The target is a LAGLIDADG homing endonuclease domain protein from the Parcubacteria group: MKPSSLIDIIKGMKVIPREARRITYSSEIRKLKNIPLTDEQRAIVVGAILGDACLSPNWSLTNHRLQITRSKQQQVYIEWQYGKFKPFVLTKPRWYERTRSYTIRTISHQEFSNLRKEFYPQGIKILPDRIEEYLQNPLTLAVWFMDDGNAVIRNGKVVGYHLNTQSFTKEENQKIARLFEELFGIRFVIEKNNGSYRIGVWQKDSREMFRNLIDSHIIPSMRYKLGLISDSSSPVETGFPQTGMKIVEASA

The starting design is a 65-residue minibinder: MPDEELERMADFFIEHAQDFPTLADGDMTPADLATDVLDILALPPEQRTDRQYDRFSRAYEAYRR

Folding the sequences together gives this model.
Amino acid sequence: MKPSSLIDIIKGMKVIPREARRITYSSEIRKLKNIPLTDEQRAIVVGAILGDACLSPNWSLTNHRLQITRSKQQQVYIEWQYGKFKPFVLTKPRWYERTRSYTIRTISHQEFSNLRKEFYPQGIKILPDRIEEYLQNPLTLAVWFMDDGNAVIRNGKVVGYHLNTQSFTKEENQKIARLFEELFGIRFVIEKNNGSYRIGVWQKDSREMFRNLIDSHIIPSMRYKLGLISDSSSPVETGFPQTGMKIVEASA
Amino acid sequence: MPDEELERMADFFIEHAQDFPTLADGDMTPADLATDVLDILALPPEQRTDRQYDRFSRAYEAYRR
Repeated sequence: MKPSSLIDIIKGMKVIPREARRITYSSEIRKLKNIPLTDEQRAIVVGAILGDACLSPNWSLTNHRLQITRSKQQQVYIEWQYGKFKPFVLTKPRWYERTRSYTIRTISHQEFSNLRKEFYPQGIKILPDRIEEYLQNPLTLAVWFMDDGNAVIRNGKVVGYHLNTQSFTKEENQKIARLFEELFGIRFVIEKNNGSYRIGVWQKDSREMFRNLIDSHIIPSMRYKLGLISDSSSPVETGFPQTGMKIVEASA
Repeated sequence: MPDEELERMADFFIEHAQDFPTLADGDMTPADLATDVLDILALPPEQRTDRQYDRFSRAYEAYRR
């Protein structure tokens, strides 16, 4: 089958030509398994692993894939991730009624297995040895924030940001906070939350530096996490701003 | 576990990559199964297990009916 004129199997469209010419697609996937992720893709993958993504084993237990699941409210975000991961994702985001969520899965790829070893050396997610290197990339930080972050709004104003890092230990959260200060001069504080720990930034200079660091990488549909109204709203509905900034916690 | 049979299974799953509804085994798609079969082909034949082959063979037969 030649998908270029009738079917684009990479895009997940379903039309198979009646003239079923034998086409070996396995050579294309084998090529993809030998092509490294781009630097941009790797930055997004690392941010997602720090956040909500899973590194799932394949059936033969010889390799891993990246899997991302998002609610319907974050459909635009998972569509953006799908677009960024081409050609390593073969199908568009799929809706699953049982979980009421969209999911994408990459092909299995050695880079995901390497990341599995870094982040899960004992089967439990940790901060990897390379965490300082990873946190230097603002795109990685932006993806992590879009997954696990939220603005704190009081009287219509942003007063702080959280990064919901409760999956990490207190000691790991202290390391993250130290690295933000060492790398960027941004002072996060450690906060106890529901029997575990997360980090937050409150001081005006630090929260503005944090926002500025990630701002250009936050996609339009996720800008509400910075304390802004989504730009998907029609401007003809109202000419007067209210307390229109809302916190929508997408990571939960 | 001949290479030719594994390649036929991978090609079958690739050909049906757009034929989604959900597959039963872990909500995997035919595209996911194709990539996983190709991971088996990357192994030396002596490192392939009958369990790996049987899992894909069962998925293959269930999917094509």

The site includes a target helix bearing Ser26, Ile29, Arg30 and Lys33, a loop from Asn58 to Asn63, the basic Arg65 and Arg105, and the nonpolar Leu90 and Ile107. All structures and binding effects described here are computed predictions, with no measurement behind them. Each round makes replacements in the best binder so far, called the parent, and is compared with it.

What does A31R do in the binder's second helix, where Ala31 rests against target Leu90? Predicted binding is weaker, and the parent stays. No reliable pose emerges, plausibly because a long, charged arginine fits poorly against this nonpolar spot.

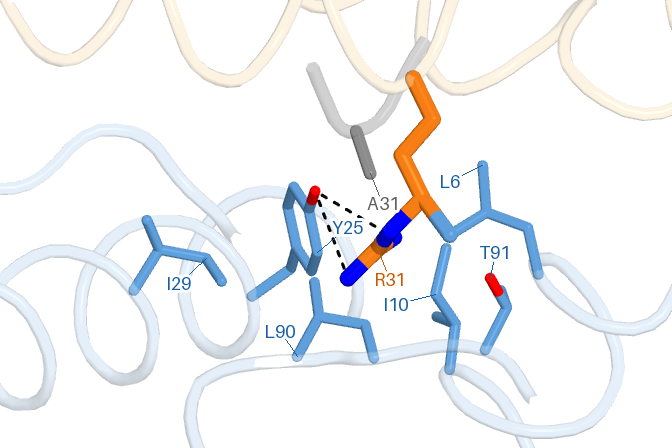
A31R near target Tyr25, Ile29 and Leu90, with the old side chain gray, the new one orange and target residues blue. The close-ups each come from a single predicted structure, whose polar contacts are dashed; the discussion ignores those that don't recur across predictions.

How does L38E+D39Y fare? Binder Leu38 lies against target Ser26, Ile29 and Arg30, while Asp39 forms a salt bridge with target Lys33 and hydrogen bonds with Asn58, Asn63 and Ser108. The pair weakens predicted binding and leaves the pose uncertain. Either charging a packing residue or disrupting a polar network could be responsible.

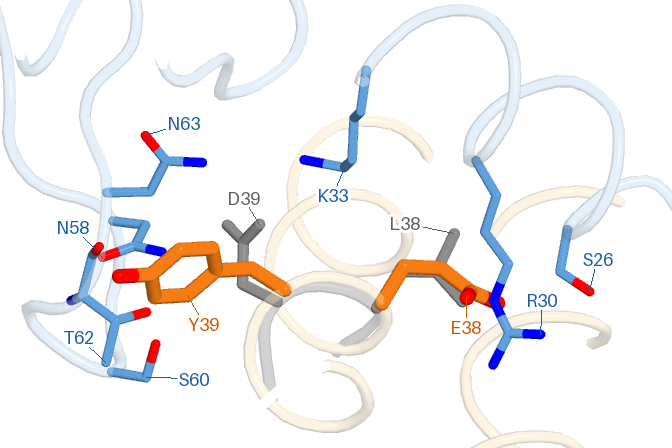
L38E+D39Y with target Ser26, Arg30, Lys33, Asn58 and Asn63.

What about I14L+A17V? Ile14, in the binder's first helix, contacts target Tyr25, Ser26 and Ile29, and Ala17, in the following loop, grazes target Thr91. Predicted binding is much stronger, and this variant becomes the parent. Leu14 meets Tyr25 and Ile29, while Val17 still only brushes Thr91. A better nonpolar fit is possible, but the contacts do not explain so large a gain or show which replacement supplies it.

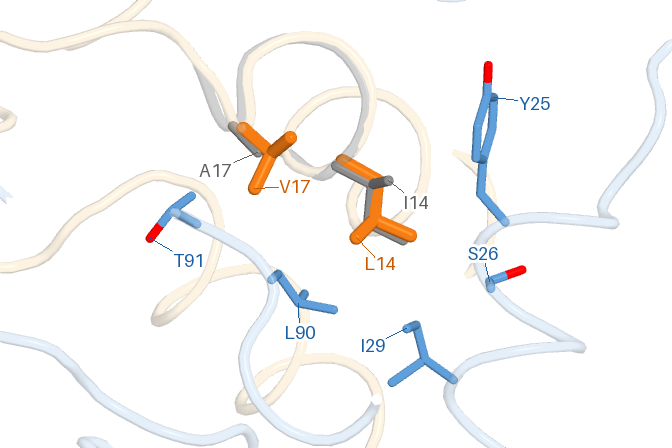
I14L+A17V with target Tyr25, Ser26, Ile29, Leu90 and Thr91.

What follows from E4K+T29V? Binder Glu4 has no steady partner on the target, and loop residue Thr29 lightly touches target Tyr96 and Arg105. Predicted binding weakens. Lys4 finds no partner either, and Val29 only skims target Arg94, Tyr96 and Arg105. Elsewhere, binder Glu15 loses a salt bridge to target Arg21 and binder Ile40 leaves target Ser60, though neither loss is clearly the cause.

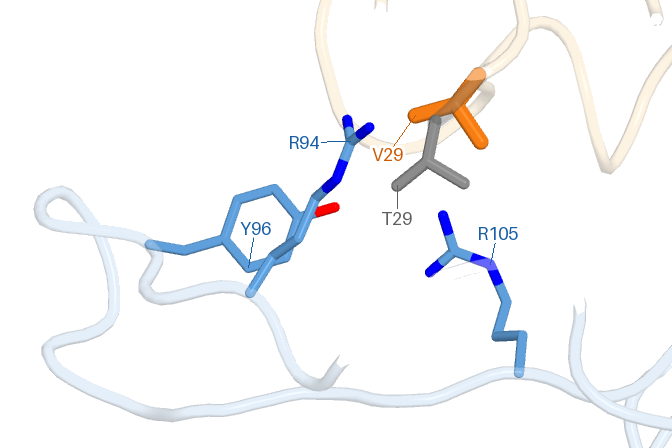
T29V beside target Arg94, Tyr96 and Arg105.

What happens with T35F, where the binder's second helix packs against target Ile107 and makes a backbone hydrogen bond to Lys33? Predicted binding is much weaker, and the binder cannot be placed with confidence. An aromatic ring probably needs more room than this close approach allows.

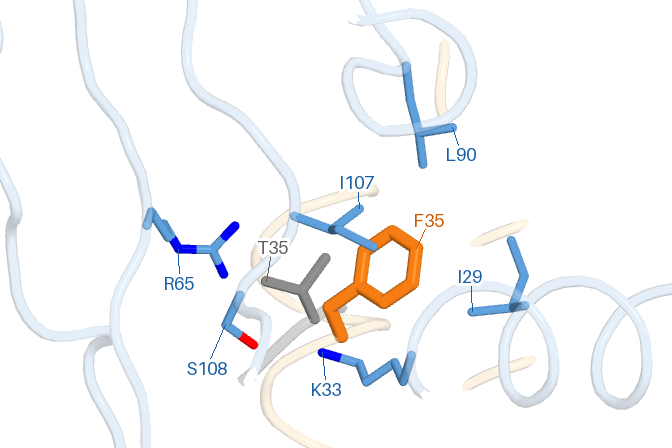
T35F among target Ile29, Lys33, Ile107 and Ser108.

How does V17N+D32W compare? Binder Val17 grazes target Thr91, and Asp32, in the second helix, forms salt bridges with target Arg65 and Arg105. The result is far weaker predicted binding, with no dependable pose. Trading an acid between two arginines for a bulky ring is a likely cost, although Asn17 may contribute.

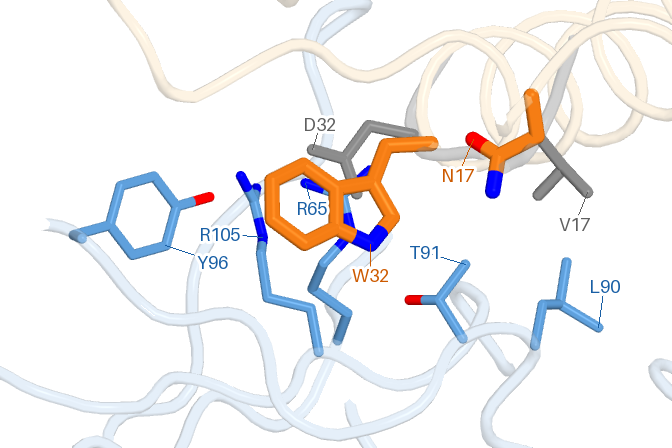
V17N+D32W with target Arg65, Leu90, Thr91 and Arg105.

And D32T+L41M, which replaces the same aspartate along with binder Leu41, a marginal contact of target Arg30? Predicted binding is again much weaker. Thr32 still touches Arg65 but cannot form either salt bridge, and Met41 stays marginal. Binder Glu7 gains a hydrogen bond to target Ser26, while binder Glu15, Asp27 and Thr35 lose polar contacts. The missing charge at 32 is the likeliest cause, though it is not tested alone.

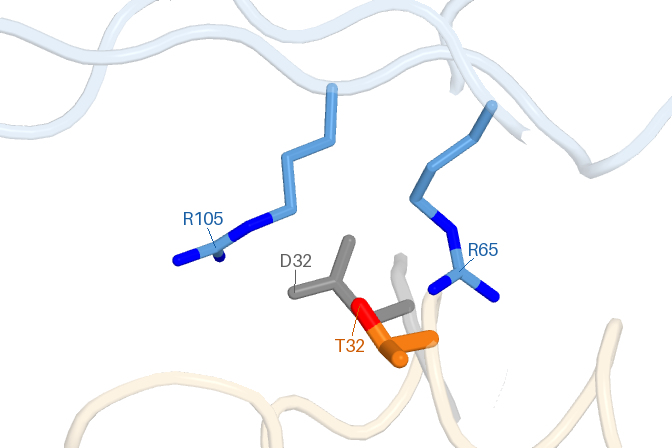
D32T beside target Arg65 and Arg105.

What is the effect of D11R in the first helix, where binder Asp11 hydrogen-bonds to the backbone and side chain of target Ser26? It gives weaker predicted binding. Arg11 lies against target Arg22 instead, binder Glu15 loses its salt bridge, and binder Gln18 gains a bond to the backbone of target Leu90. Arginine cannot take over aspartate's role as an acceptor, and nearby target arginines may repel it.

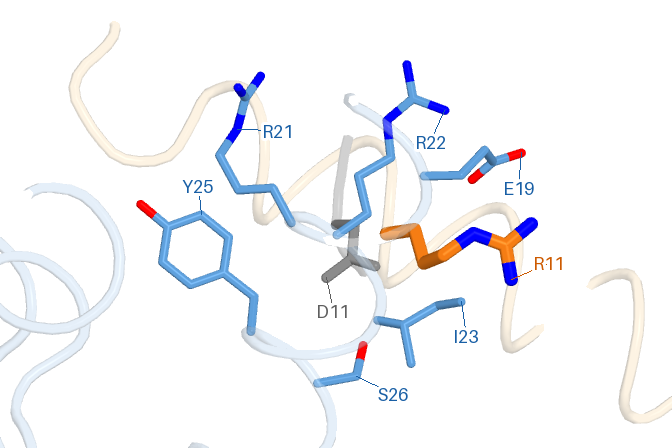
D11R near target Arg21, Arg22 and Ser26.

What does V17I make of the binder's light contact with target Thr91? Predicted binding is about the same, so the parent keeps valine. The pose shifts and Ile17 packs against target Leu90 and Thr91, but the added contact brings no evident benefit.

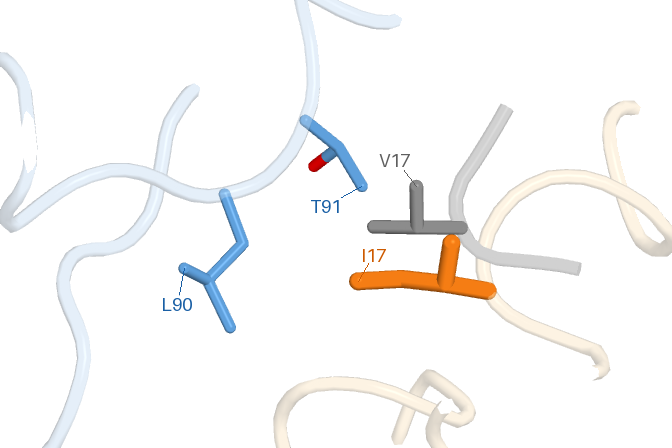
V17I beside target Leu90 and Thr91.

How does F12V fare, given that Phe12 in the binder's first helix has no steady target contact? Predicted binding is stronger, and the replacement is carried forward. Val12 has no steady contact either, but the binder moves: its Gln52 reaches target Trp59, while its Glu15 and Ile40 lose their contacts with target Arg21 and Ser60. The benefit may be indirect, through how the binder sits.

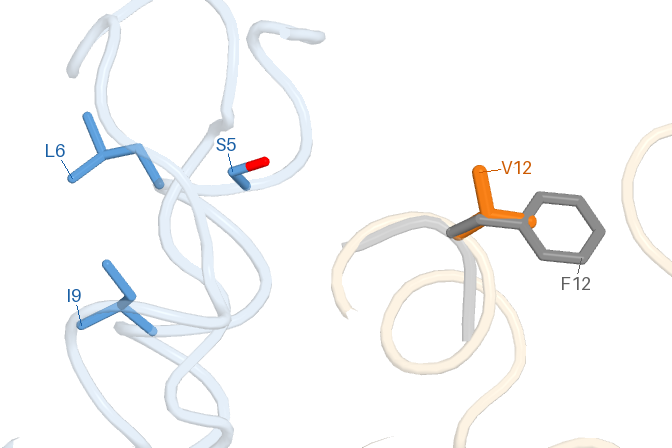
F12V with target Ser5, Leu6 and Ile9.

What comes of L43A, at a binder loop residue that only brushes target Thr62? Predicted binding becomes much weaker, and no convincing pose is found. So faint a contact does not explain the loss; leucine may help support the binder's own shape.

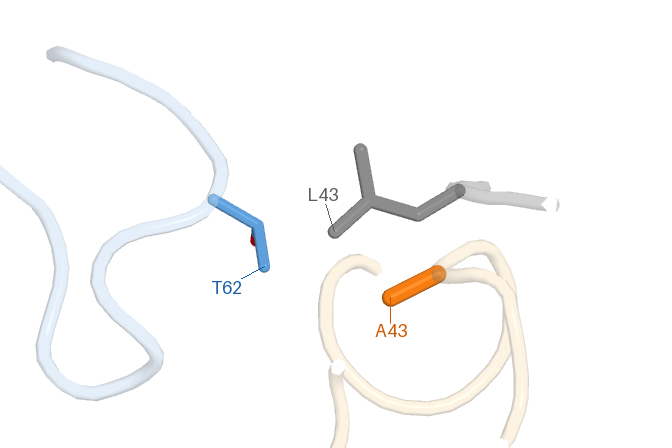
L43A beside target Thr62.

What does D39A do at the binder aspartate that engages target Lys33, Asn58, Asn63 and Ser108? It makes predicted binding far weaker, with the placement unresolved. Alanine has no charge or side-chain acceptors, so this single replacement suggests that the polar network matters in its own right.

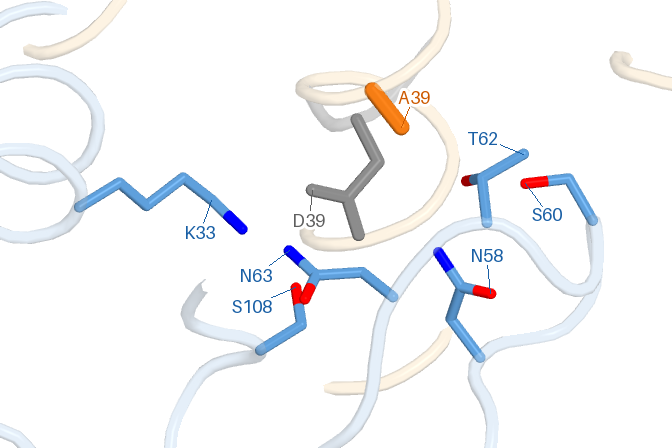
D39A among target Lys33, Asn58, Asn63 and Ser108.

What about V17E, now that binder Val17 rests on target Leu90 and makes a backbone hydrogen bond to Arg94? Predicted binding is much weaker. In a shifted pose, Glu17 merely grazes target Thr91. Binder Leu41 and Gln52 lose their packing, while binder Arg55 and Ala59 gain contacts with target Trp59. A charge probably suits the Leu90 surface less well than valine or isoleucine does.

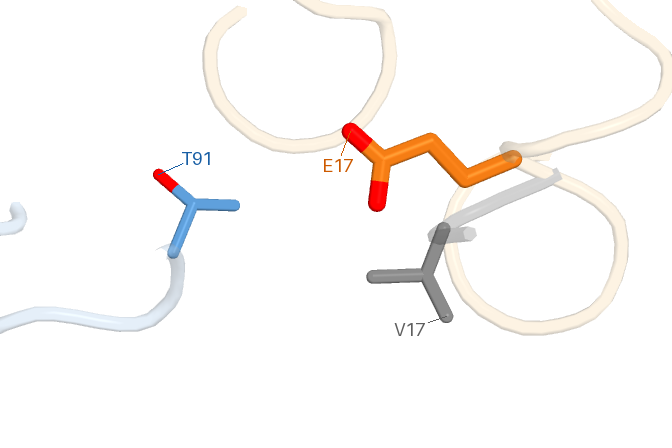
V17E beside target Thr91.

How does D36N compare? Asp36, in the binder's second helix, touches target Asn58, hydrogen-bonds to the Trp59 backbone and forms a salt bridge with Arg65. Predicted binding weakens sharply, and there is no trustworthy pose. Asparagine is nearly the same size, which points to a need for the charge or for both acceptor oxygens.

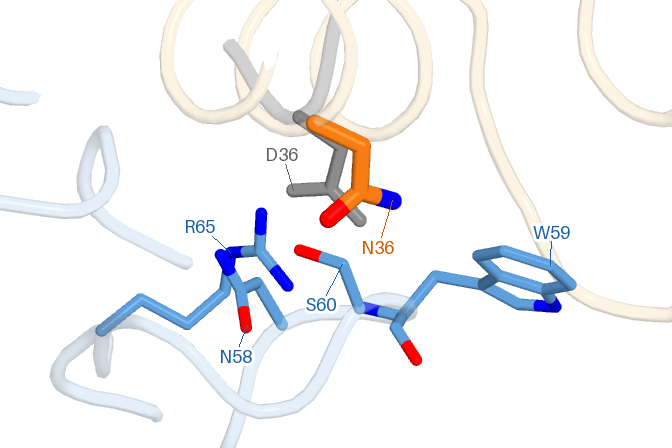
D36N with target Asn58, Trp59, Ser60 and Arg65.

And D36F+R55Q, which replaces that aspartate together with Arg55, a third-helix residue lying against target Trp59? Here too predicted binding is much weaker and the pose is uncertain. Losing the carboxylate could be enough, as the previous round suggests, but the share of Gln55 is unknown.

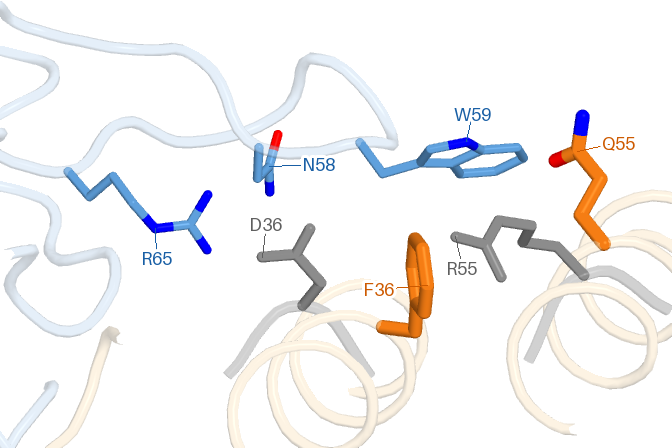
D36F+R55Q with target Asn58, Trp59 and Arg65.

What happens with P2T near the binder's N-terminus, where proline makes no lasting target contact? Stronger predicted binding makes this the new parent. Thr2 has no steady partner either, but the pose adjusts. Binder Pro21 meets target Arg94, and binder Asp36 exchanges its salt bridge with target Arg65 for hydrogen bonds to Asn58 and the Ser60 backbone. These changes may help, though how Thr2 brings them about is unclear.

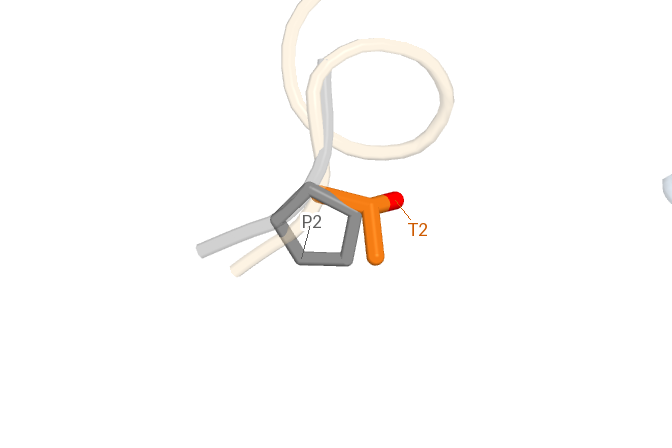
P2T, with no target residue close enough to be drawn.

What does A31L do where binder Ala31 meets target Leu90? Predicted binding is far weaker. Leu31 touches both Leu90 and Arg105, but the binder shifts, and its Val17 and Pro21 lose their packing on target Leu90 and Arg94. Together with A31R, this suggests that there is room only for a small side chain.

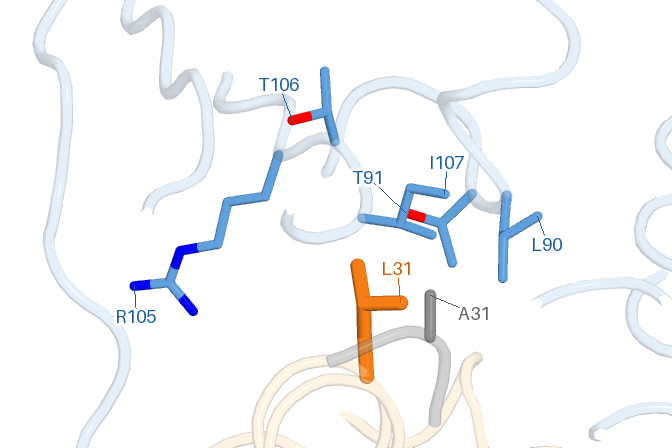
A31L near target Leu90, Arg105 and Ile107.

How does F20Y+D39E fare? Binder loop residue Phe20 lies against target Arg94, and Asp39 still engages target Lys33, Asn58, Asn63 and Ser108. The pair gives much weaker predicted binding and no reliable pose. Glutamate keeps the charge but may be too long for the network, although an effect of Tyr20 cannot be excluded.

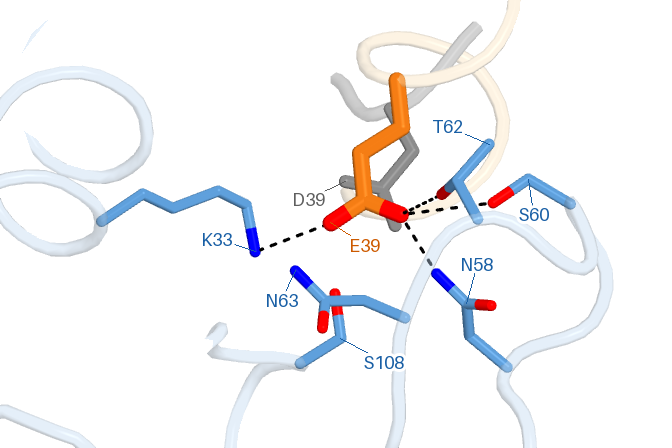
D39E among target Lys33, Asn58, Asn63 and Ser108.

The best design of the series carries P2T+F12V+I14L+A17V, and its predicted binding is much stronger than that of the start: MTDEELERMADVFLEHVQDFPTLADGDMTPADLATDVLDILALPPEQRTDRQYDRFSRAYEAYRR

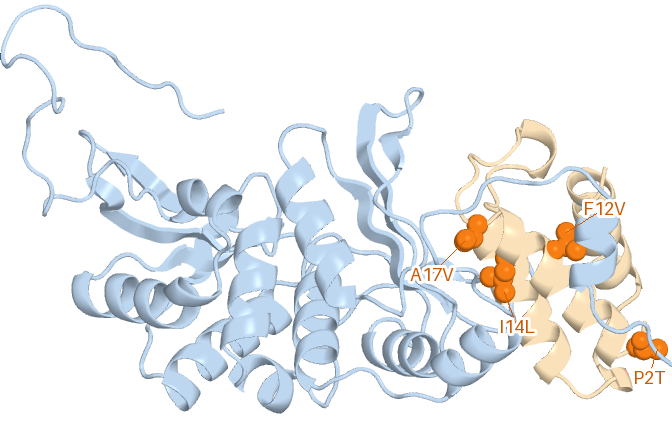
The whole final complex, with the target pale blue, the binder pale orange and side chains that differ from the start as orange spheres.

The predictions favor an interface carried by the binder's second helix, with aspartates facing the target's basic and polar groups. Binder Asp32 pairs with target Arg65 and Arg105, Asp36 bonds to the target loop from Asn58 to Ser60, and Asp39 links target Lys33, Asn58, Asn63 and Ser108. The evidence is cleanest at 36 and 39, each replaced alone. Compact side chains are preferred alongside them, with Ala31 against target Leu90 and Thr35 against target Ile107, while Leu38 covers the target helix.

Around this core, the predictions favor binder Asp11 as an acceptor for target Ser26, moderate nonpolar side chains at 14 and 17, and leucine over alanine at 43. Binder Thr2 and Val12 are preferred despite having no steady target contact. The changes to avoid are bulk at 31 or 35, loss of the central aspartates, a positive charge at 11 and a negative charge at 17.